Q: What surface does this nanobody cover on its target, a TonB-dependent receptor plug domain-containing protein from Hymenobacter sp. APR13?

Target sequence: MGPRQAPGTIQLSQDLVLLANQTIAVRDLKSIVVTSDQYAGAVRGRGVSSGAGNIVLTYKSAAREAAFPVVIQSAQELQLLRDLSAYWRSQQVTALVMD

Starting nanobody: QVQLQESGGGLVQAGGSLRLSCAASGTLYRVINMGWYRQAPGKERELVASIISGEITNYADSVKGRFTISRDNAKNTVYLQMNSLKPEDTAVYYCAVRDRSRRNLYTVYDYWGQGTQVTVSS

This is the structural model for those sequences.
């Protein structure tokens, strides 16, 4: 699975979370949770969504969690992220996308 | 504007049990994450347990099988059932909450409680 890159300093793939100054293997994670304001430009009721949110990682080996900003640029990117999270779940990684 | 109040801490003998509660008050839109952290003297604050969307739970390895996190969504209350307590569980326990309407994108939790002391004697 080759999803579209997250904007800014974060890129997500089936096996990796790529940050500006480090690479995190998905196999080292207990959970990956993405929360966003849909995608940039989406119409929702009385407004337009920004696509802004974050990704929260929970690690297997350490008692810690970390958060990183993300912006989802389009409906297509949001769907690719949902497909990616379904893949992670199939590999026993807890994954959730909340928009 | 949001306040978190922990309760249920205290002194207990090794092997005993305690149930911690954390009630959130004030203006919350939608609570996404709730969790318990602890900090012993001279140590960094560490994750004990978290619950995401009321369903997804994570536990520190040192507490798996002994501690259970749960949530009452109607009351915006999170619980930590602590069984088979050990002296190394002695710490101040803090609850933490992430609300969807609060958008500090660099933090996992938006609000933290004041902490409740748990002391496990041998």
């Amino acid at each position: 699975m080759g999803p579209r890159q997250a904007p800014g300093t974060i890129q997500l793939s089936q096996d990796l979370v790529l940050l500006a100054n480090q690479t995190i293997a998905v196999r080292d994670l207990k959970s990956i949770v993405v929360t966003s304001d849909q995608y940039a430009g989406a119409v929702r009721g009385r407004g337009v969504s920004s696509g802004a949110g974050n990704i929260v990682l929970t690690y297997k080996s350490a008692a810690r969690e970390a958060a990183f900003p993300v912006v989802i640029q389009s409906a297509q990117e949001l769907q690719l992220l949902r497909d990616l999270s379904a893949y992670w779940r199939s590999q026993q990684v807890t994954a959730l996308v909340m928009d | 504007q949001v306040q978190l109040q922990e309760s249920g801490g205290g002194l207990v003998q090794a092997g005993g049990s305690l149930r911690l509660s954390c009630a959130a008050s004030g203006t919350l839109y939608r609570v996404i994450n709730m969790g318990w952290y602890r900090q012993a003297p001279g140590k960094e604050r560490e994750l004990v347990a978290s619950i995401i969307s009321g369903e997804i739970t994570n536990y520190a390895d040192s507490v798996k099988g002994r501690f259970t996190i749960s949530r009452d969504n109607a009351k915006n209350t999170v619980y930590l059932q602590m069984n088979s307590l050990k002296p190394e569980d002695t710490a101040v326990y803090y609850c933490a909450v992430r609300d969807r309407s609060r958008r500090n994108l660099y933090t996992v939790y938006d609000y933290w409680g004041q902490g409740t002391q748990v002391t496990v004697s041998s």

A: Mostly a set of strands. The binder's CDR2 lies against target V33, T94 and L96, while CDR3 runs across target N54 and the stretch from E65 to P69. Binder Y37, S50 and Y109 hydrogen-bond to target E65. Numbering is sequential along each chain, not by an antibody scheme. All structures and outcomes here are computed rather than measured, with each design judged at its modelled interface.

Q: Each mutant is made from the best design so far and compared with it. What does N33L+R100N do to the starting binder?

A: It is predicted to bind better, and both edits carry forward. In CDR1, leucine rests against target V56, which asparagine only grazed. In CDR3, N100 trades arginine's hydrogen bonds to the backbone of target S36 and D99 for one to target N54. The pose shifts, and binder I32, I52 and S53 gain packing. Either edit could be responsible.

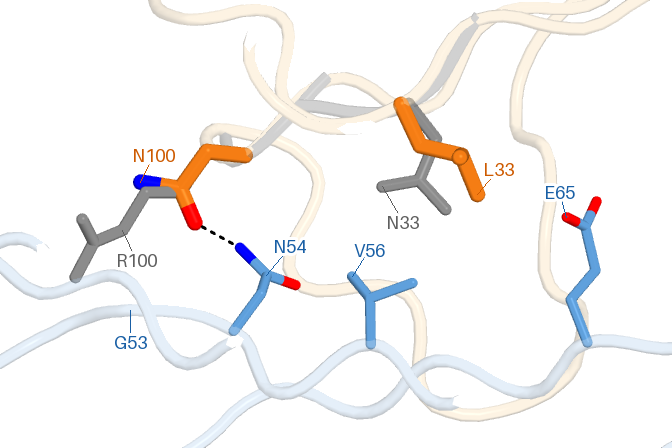
N33L+R100N near target N54 and V56, with the old binder laid onto the new pose, old side chains gray, new ones orange and target residues blue. Only one of the repeated predictions is pictured each time, with dashes for its possible hydrogen bonds; the text follows the consensus of the predictions, so the two can differ.

Q: And I52P+Y59F, in CDR2?

A: The predicted effect is strongly negative, with no reliable placement of the binder. I52 covered target V33 and V56, whereas Y59 only brushed target A63. Proline may disrupt both that hydrophobic contact and the local backbone, though it is not tested alone.

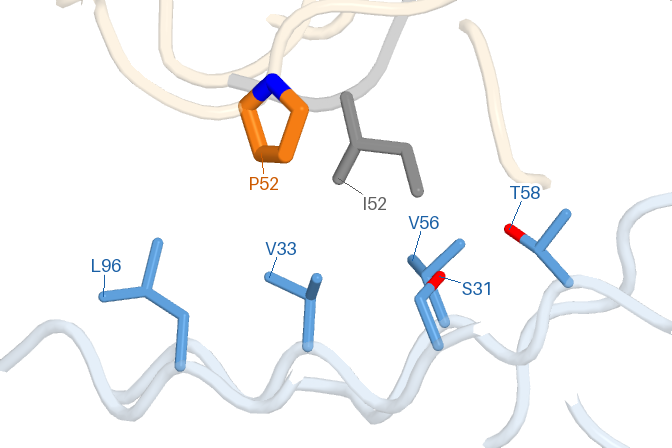
I52P beside target V33 and V56.

Q: What about R103L, in CDR3?

A: It is predicted to destabilize the complex greatly. Leucine still lies against target P69, but cannot make arginine's hydrogen bond to the backbone of target V70. This position seems to need a long side chain with a donor at its tip.

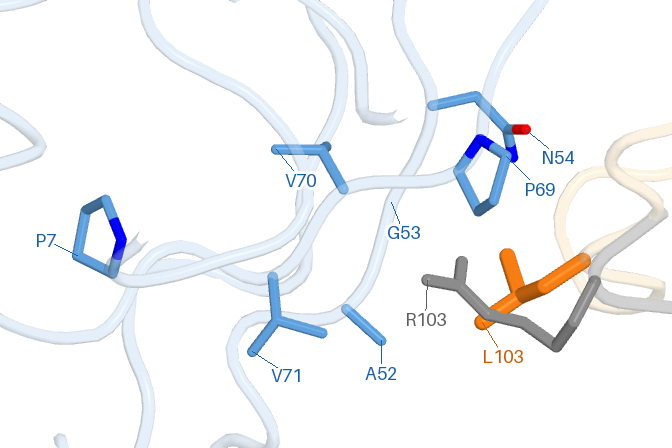
R103L beside target P69 and V70.

Q: How does L33I+I56V fare?

A: This mutant is predicted to bind worse. Isoleucine, branched closer to the backbone, only skims target V56, where leucine sat snugly. In CDR2, valine keeps the contact with target T94. The pose shifts and binder I32 and I52 lose contacts with target T35 and V56, so looser packing is a plausible cause.

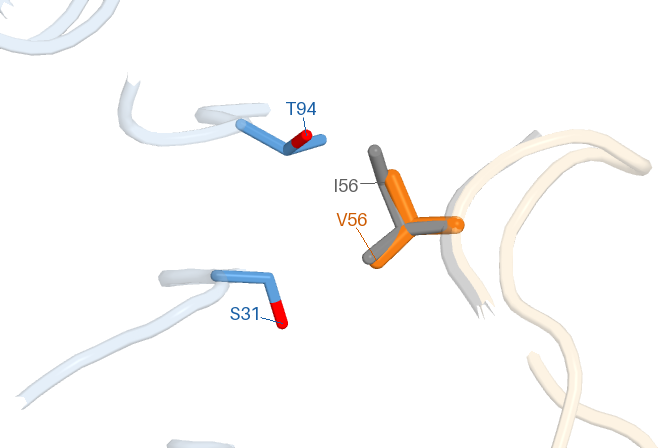
I56V near target S31 and T94, with the old binder laid onto the new pose.

Q: What happens with L105P?

A: It is predicted to stabilize the complex and joins the best design so far. Proline keeps leucine's contact with target P69 and also meets target P7. Its ring may suit these nonpolar neighbours while stiffening CDR3.

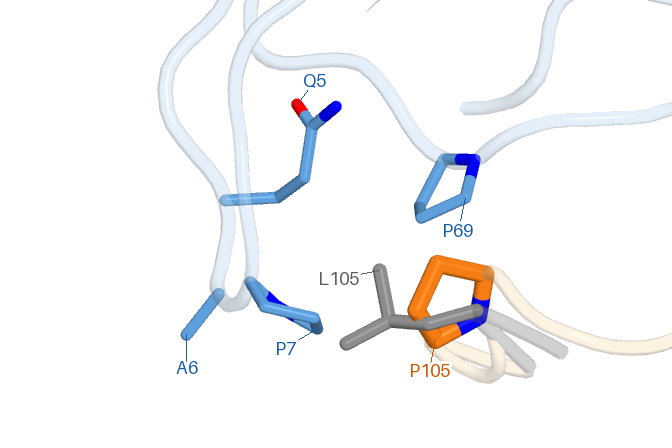
L105P with target P7 and P69.

Q: And S53G+S101N?

A: The predicted effect is positive, so both edits stay. Glycine in CDR2 gives up most of serine's contact with target M98, and N101 in CDR3 only brushes target A52, where serine had no lasting partner. The benefit may be indirect: binder N100 gains a hydrogen bond to target T35, and binder R103 settles against target N54.

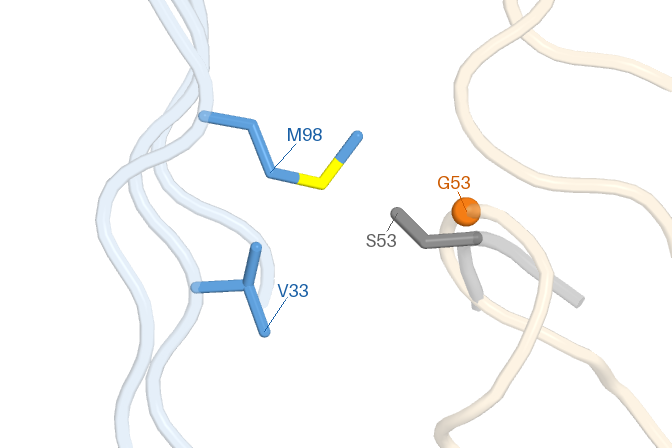
S53G near target V33 and M98.

Q: What does R30S+L33F do in CDR1?

A: Binding is predicted to be much worse. Serine loses arginine's hydrogen bond to the backbone of target S36. Phenylalanine presses against target V33 and V56, where leucine by now sat loosely, but the pose shifts and binder I32 and I52 lose packing. The missing bond, the bulky ring or both could be to blame.

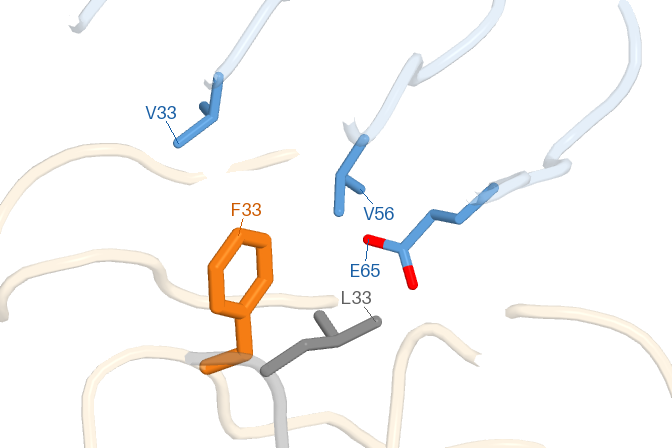
L33F among target V33, V56 and E65.

Q: How about R30T+Y106Q?

A: This pair is predicted to destabilize the complex severely. Threonine also fails to reach the backbone of target S36, and glutamine in CDR3 drops tyrosine's contact with target R4. Binder I32 and N100 lose contacts too. Arginine's reach at position 30 may matter, although neither replacement is tested alone.

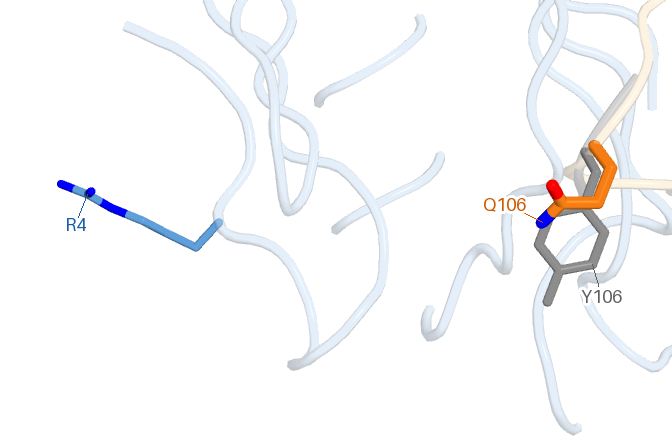
Y106Q near target R4.

Q: What comes of N100Y+V108L?

A: The predicted effect is large and negative. N100 hydrogen-bonded to target T35, N54 and the backbone of A52; tyrosine abandons these for target S36 and the backbone of D37. Leucine adds target A67 to valine's contacts with E65 and A66, but binder Y37 loses its hydrogen bond to target E65. Larger side chains may upset both polar networks.

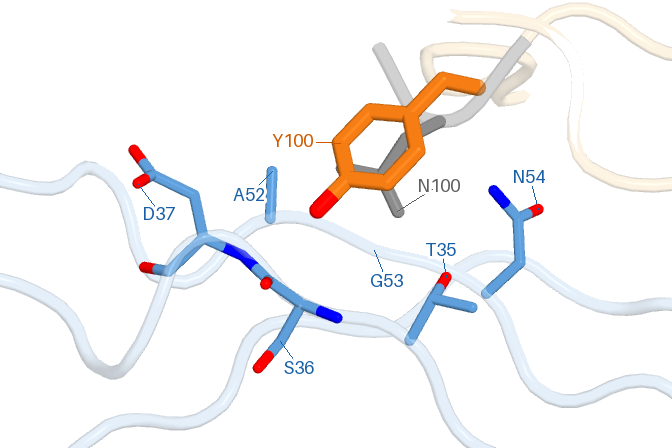
N100Y near target T35, S36, D37 and N54.

Q: And T57W, in CDR2?

A: It is predicted to bind far worse. Threonine only grazed target K30, and tryptophan finds no lasting partner, so the local contacts explain little. The pose shifts, however, and binder R30, I32 and I52 lose contacts, which suggests an indirect cost.

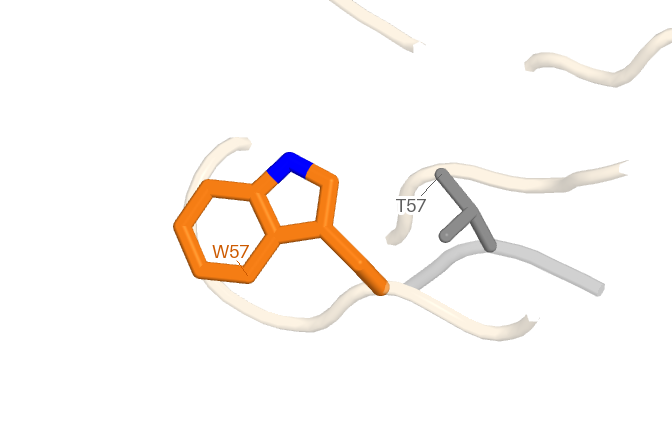
T57W, with no target residue close enough to be drawn.

Q: What about S50H+V108H?

A: These edits are predicted to destabilize the complex sharply, leaving no trustworthy binding pose. Binder S50 hydrogen-bonded to target E65, and V108 lay against target E65 and A66. Histidine rings may be too bulky for this close approach.

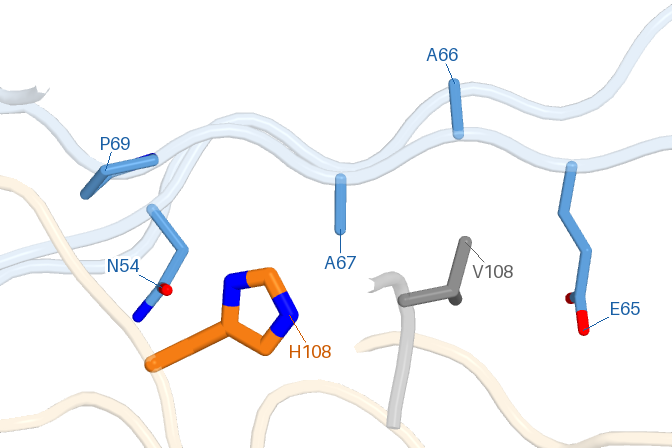
V108H near target E65 and A66, laid onto the earlier design's pose.

Q: What does Y106R do?

A: Predicted binding is essentially unchanged, and Y106 stays. Arginine loses tyrosine's contact with target R4, which therefore seems dispensable. That points toward R30T as the costlier edit in R30T+Y106Q, without proving it.

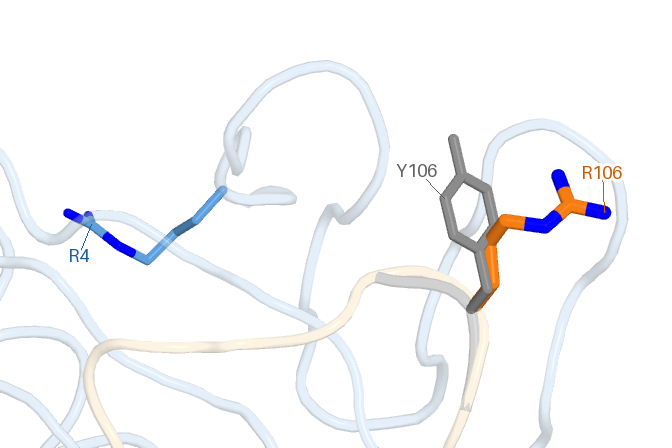
Y106R near target R4.

Q: And R98Y+Y109R, both in CDR3?

A: The mutant is predicted to bind much worse, and its position on the target is uncertain. R98 hydrogen-bonded to target N54 and lay against A67, while Y109 both touched and hydrogen-bonded to target E65. Arginine could in principle pair with that glutamate, but shape may matter more than charge here.

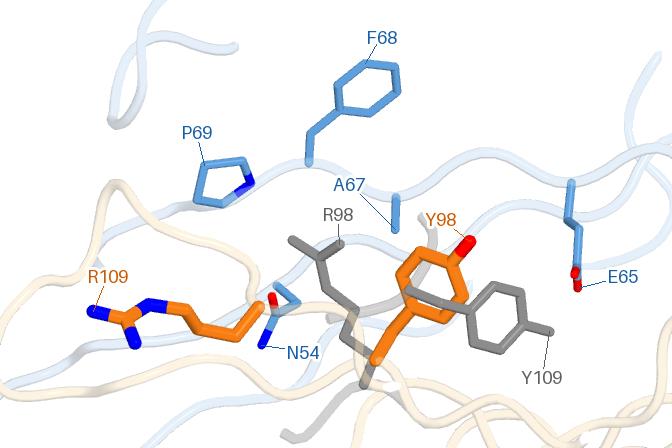
R98Y+Y109R near target N54, E65 and A67, laid onto the earlier design's pose.

Q: How does I56F+R103E turn out?

A: The predicted effect is heavily negative, and no dependable pose emerges. I56 fitted against target T94 and L96, where phenylalanine may be too large. R103 lay along target A52, G53, N54 and P69 and bonded to the V70 backbone. Glutamate is shorter and cannot donate that hydrogen bond.

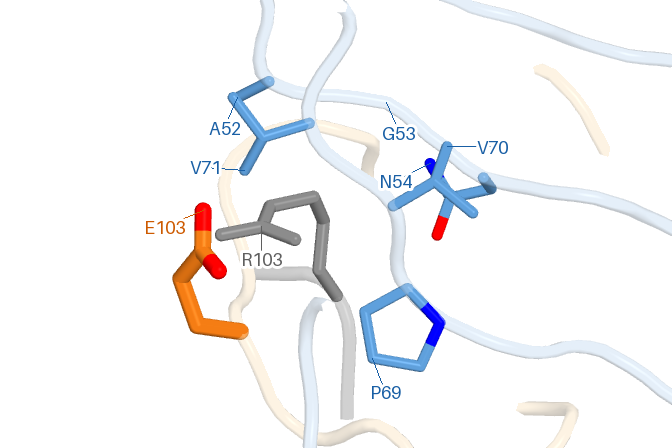
R103E near target N54, P69 and V70, laid onto the earlier design's pose.

Q: What about I32T+R103Y?

A: Together they are predicted to destabilize the complex. Threonine in CDR1 keeps isoleucine's contact with target T35 but not with N54. Tyrosine lies against target P7 and P69, giving up the bond to V70 and the contacts from A52 to N54. The ring apparently replaces only part of what arginine does.

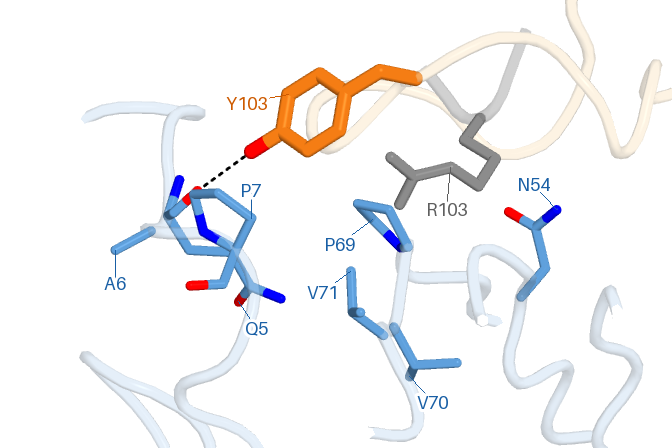
R103Y near target P7, P69 and V70.

Q: And N100R+T107E?

A: This mutant is predicted to bind worse. Glutamate forms a salt bridge with target R4, where threonine merely brushed target A67. Arginine bonds to the backbone of target S36 and keeps its own backbone bond to target N54, but asparagine's other hydrogen bonds vanish, as does binder R30's bond to target S36. The salt bridge seems too little to compensate.

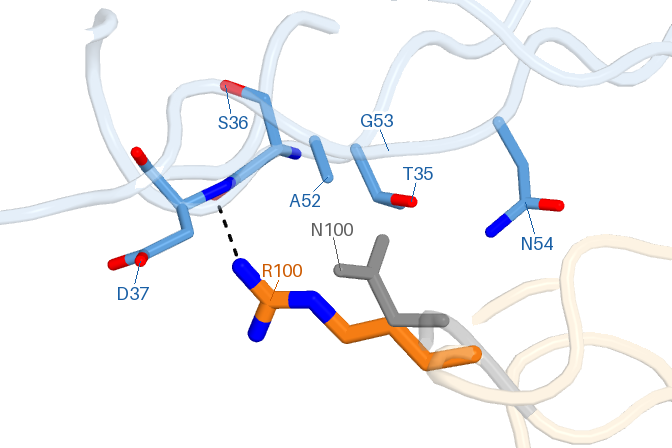
N100R near target T35, S36 and N54.

Q: What does I56L+N100R do?

A: The predicted effect is strongly negative. Leucine touches target T94 and L96, as isoleucine did. Arginine retains only its backbone bond to target N54, and binder R30, I32 and R103 lose contacts. The loss of asparagine's network is a likely cause, though leucine's different shape may contribute.

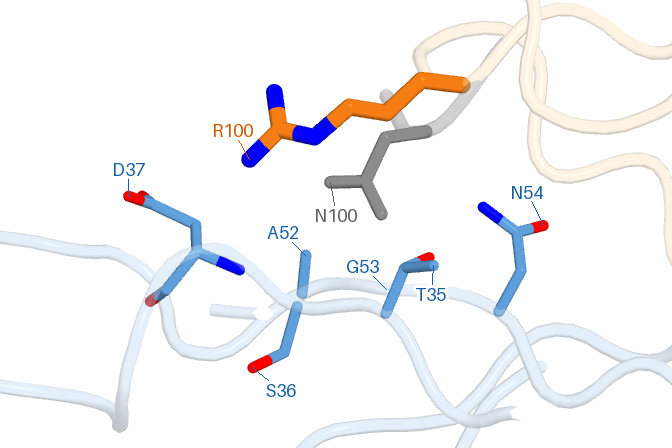
N100R near target T35, A52 and N54.

Q: And L33E+R103S?

A: Binding is predicted to be far worse, with no credible pose. Glutamate would put a negative charge where leucine sat loosely beside target V56 and the acidic E65. Serine is probably too short to replace arginine's packing or reach the target V70 backbone.

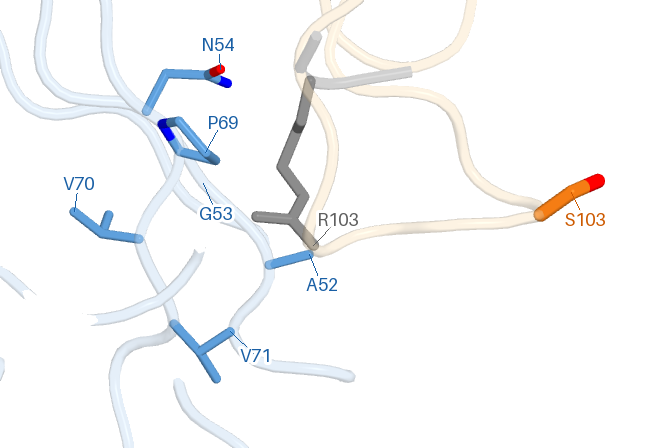
R103S near target N54, P69 and V70, laid onto the earlier design's pose.

Q: Which design is best overall?

A: The one carrying N33L+S53G+R100N+S101N+L105P. It is predicted to bind far better than the starting nanobody, and its interface is modelled with confidence.

Final sequence: QVQLQESGGGLVQAGGSLRLSCAASGTLYRVILMGWYRQAPGKERELVASIIGGEITNYADSVKGRFTISRDNAKNTVYLQMNSLKPEDTAVYYCAVRDNNRRNPYTVYDYWGQGTQVTVSS

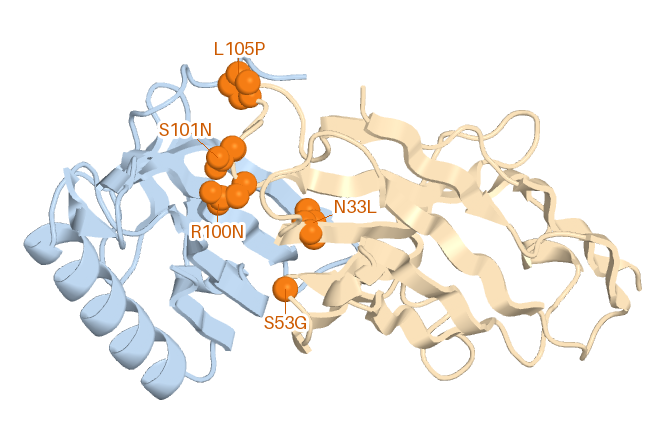
The whole final complex, with the target pale blue, the binder pale orange and side chains that differ from the start as orange spheres.

Q: So what does this target want from a binder?

A: The predictions favor precise hydrogen bonding flanked by compact nonpolar contacts. In CDR3, they favor a small amide at 100 for target T35, A52 and N54, arginine at 103 for the target V70 backbone, and proline at 105 against target P69. Binder R30 reaches the target S36 backbone, R98 holds target N54, and Y37, S50 and Y109 bond to target E65.

The favored packing comes from aliphatic side chains: binder I32 on target T35 and N54, I52 on V33 and V56, I56 on T94 and L96, and V108 on E65 and A66. Leucine at 33 and glycine at 53 accompany predicted gains despite little final contact, and position 106 tolerates arginine.

The predictions argue against leucine at 103 and tryptophan at 57. Less certainly, since these edits come in pairs, they disfavor shortening R30, enlarging N100, other replacements of R103, and adding bulk or negative charge near target E65.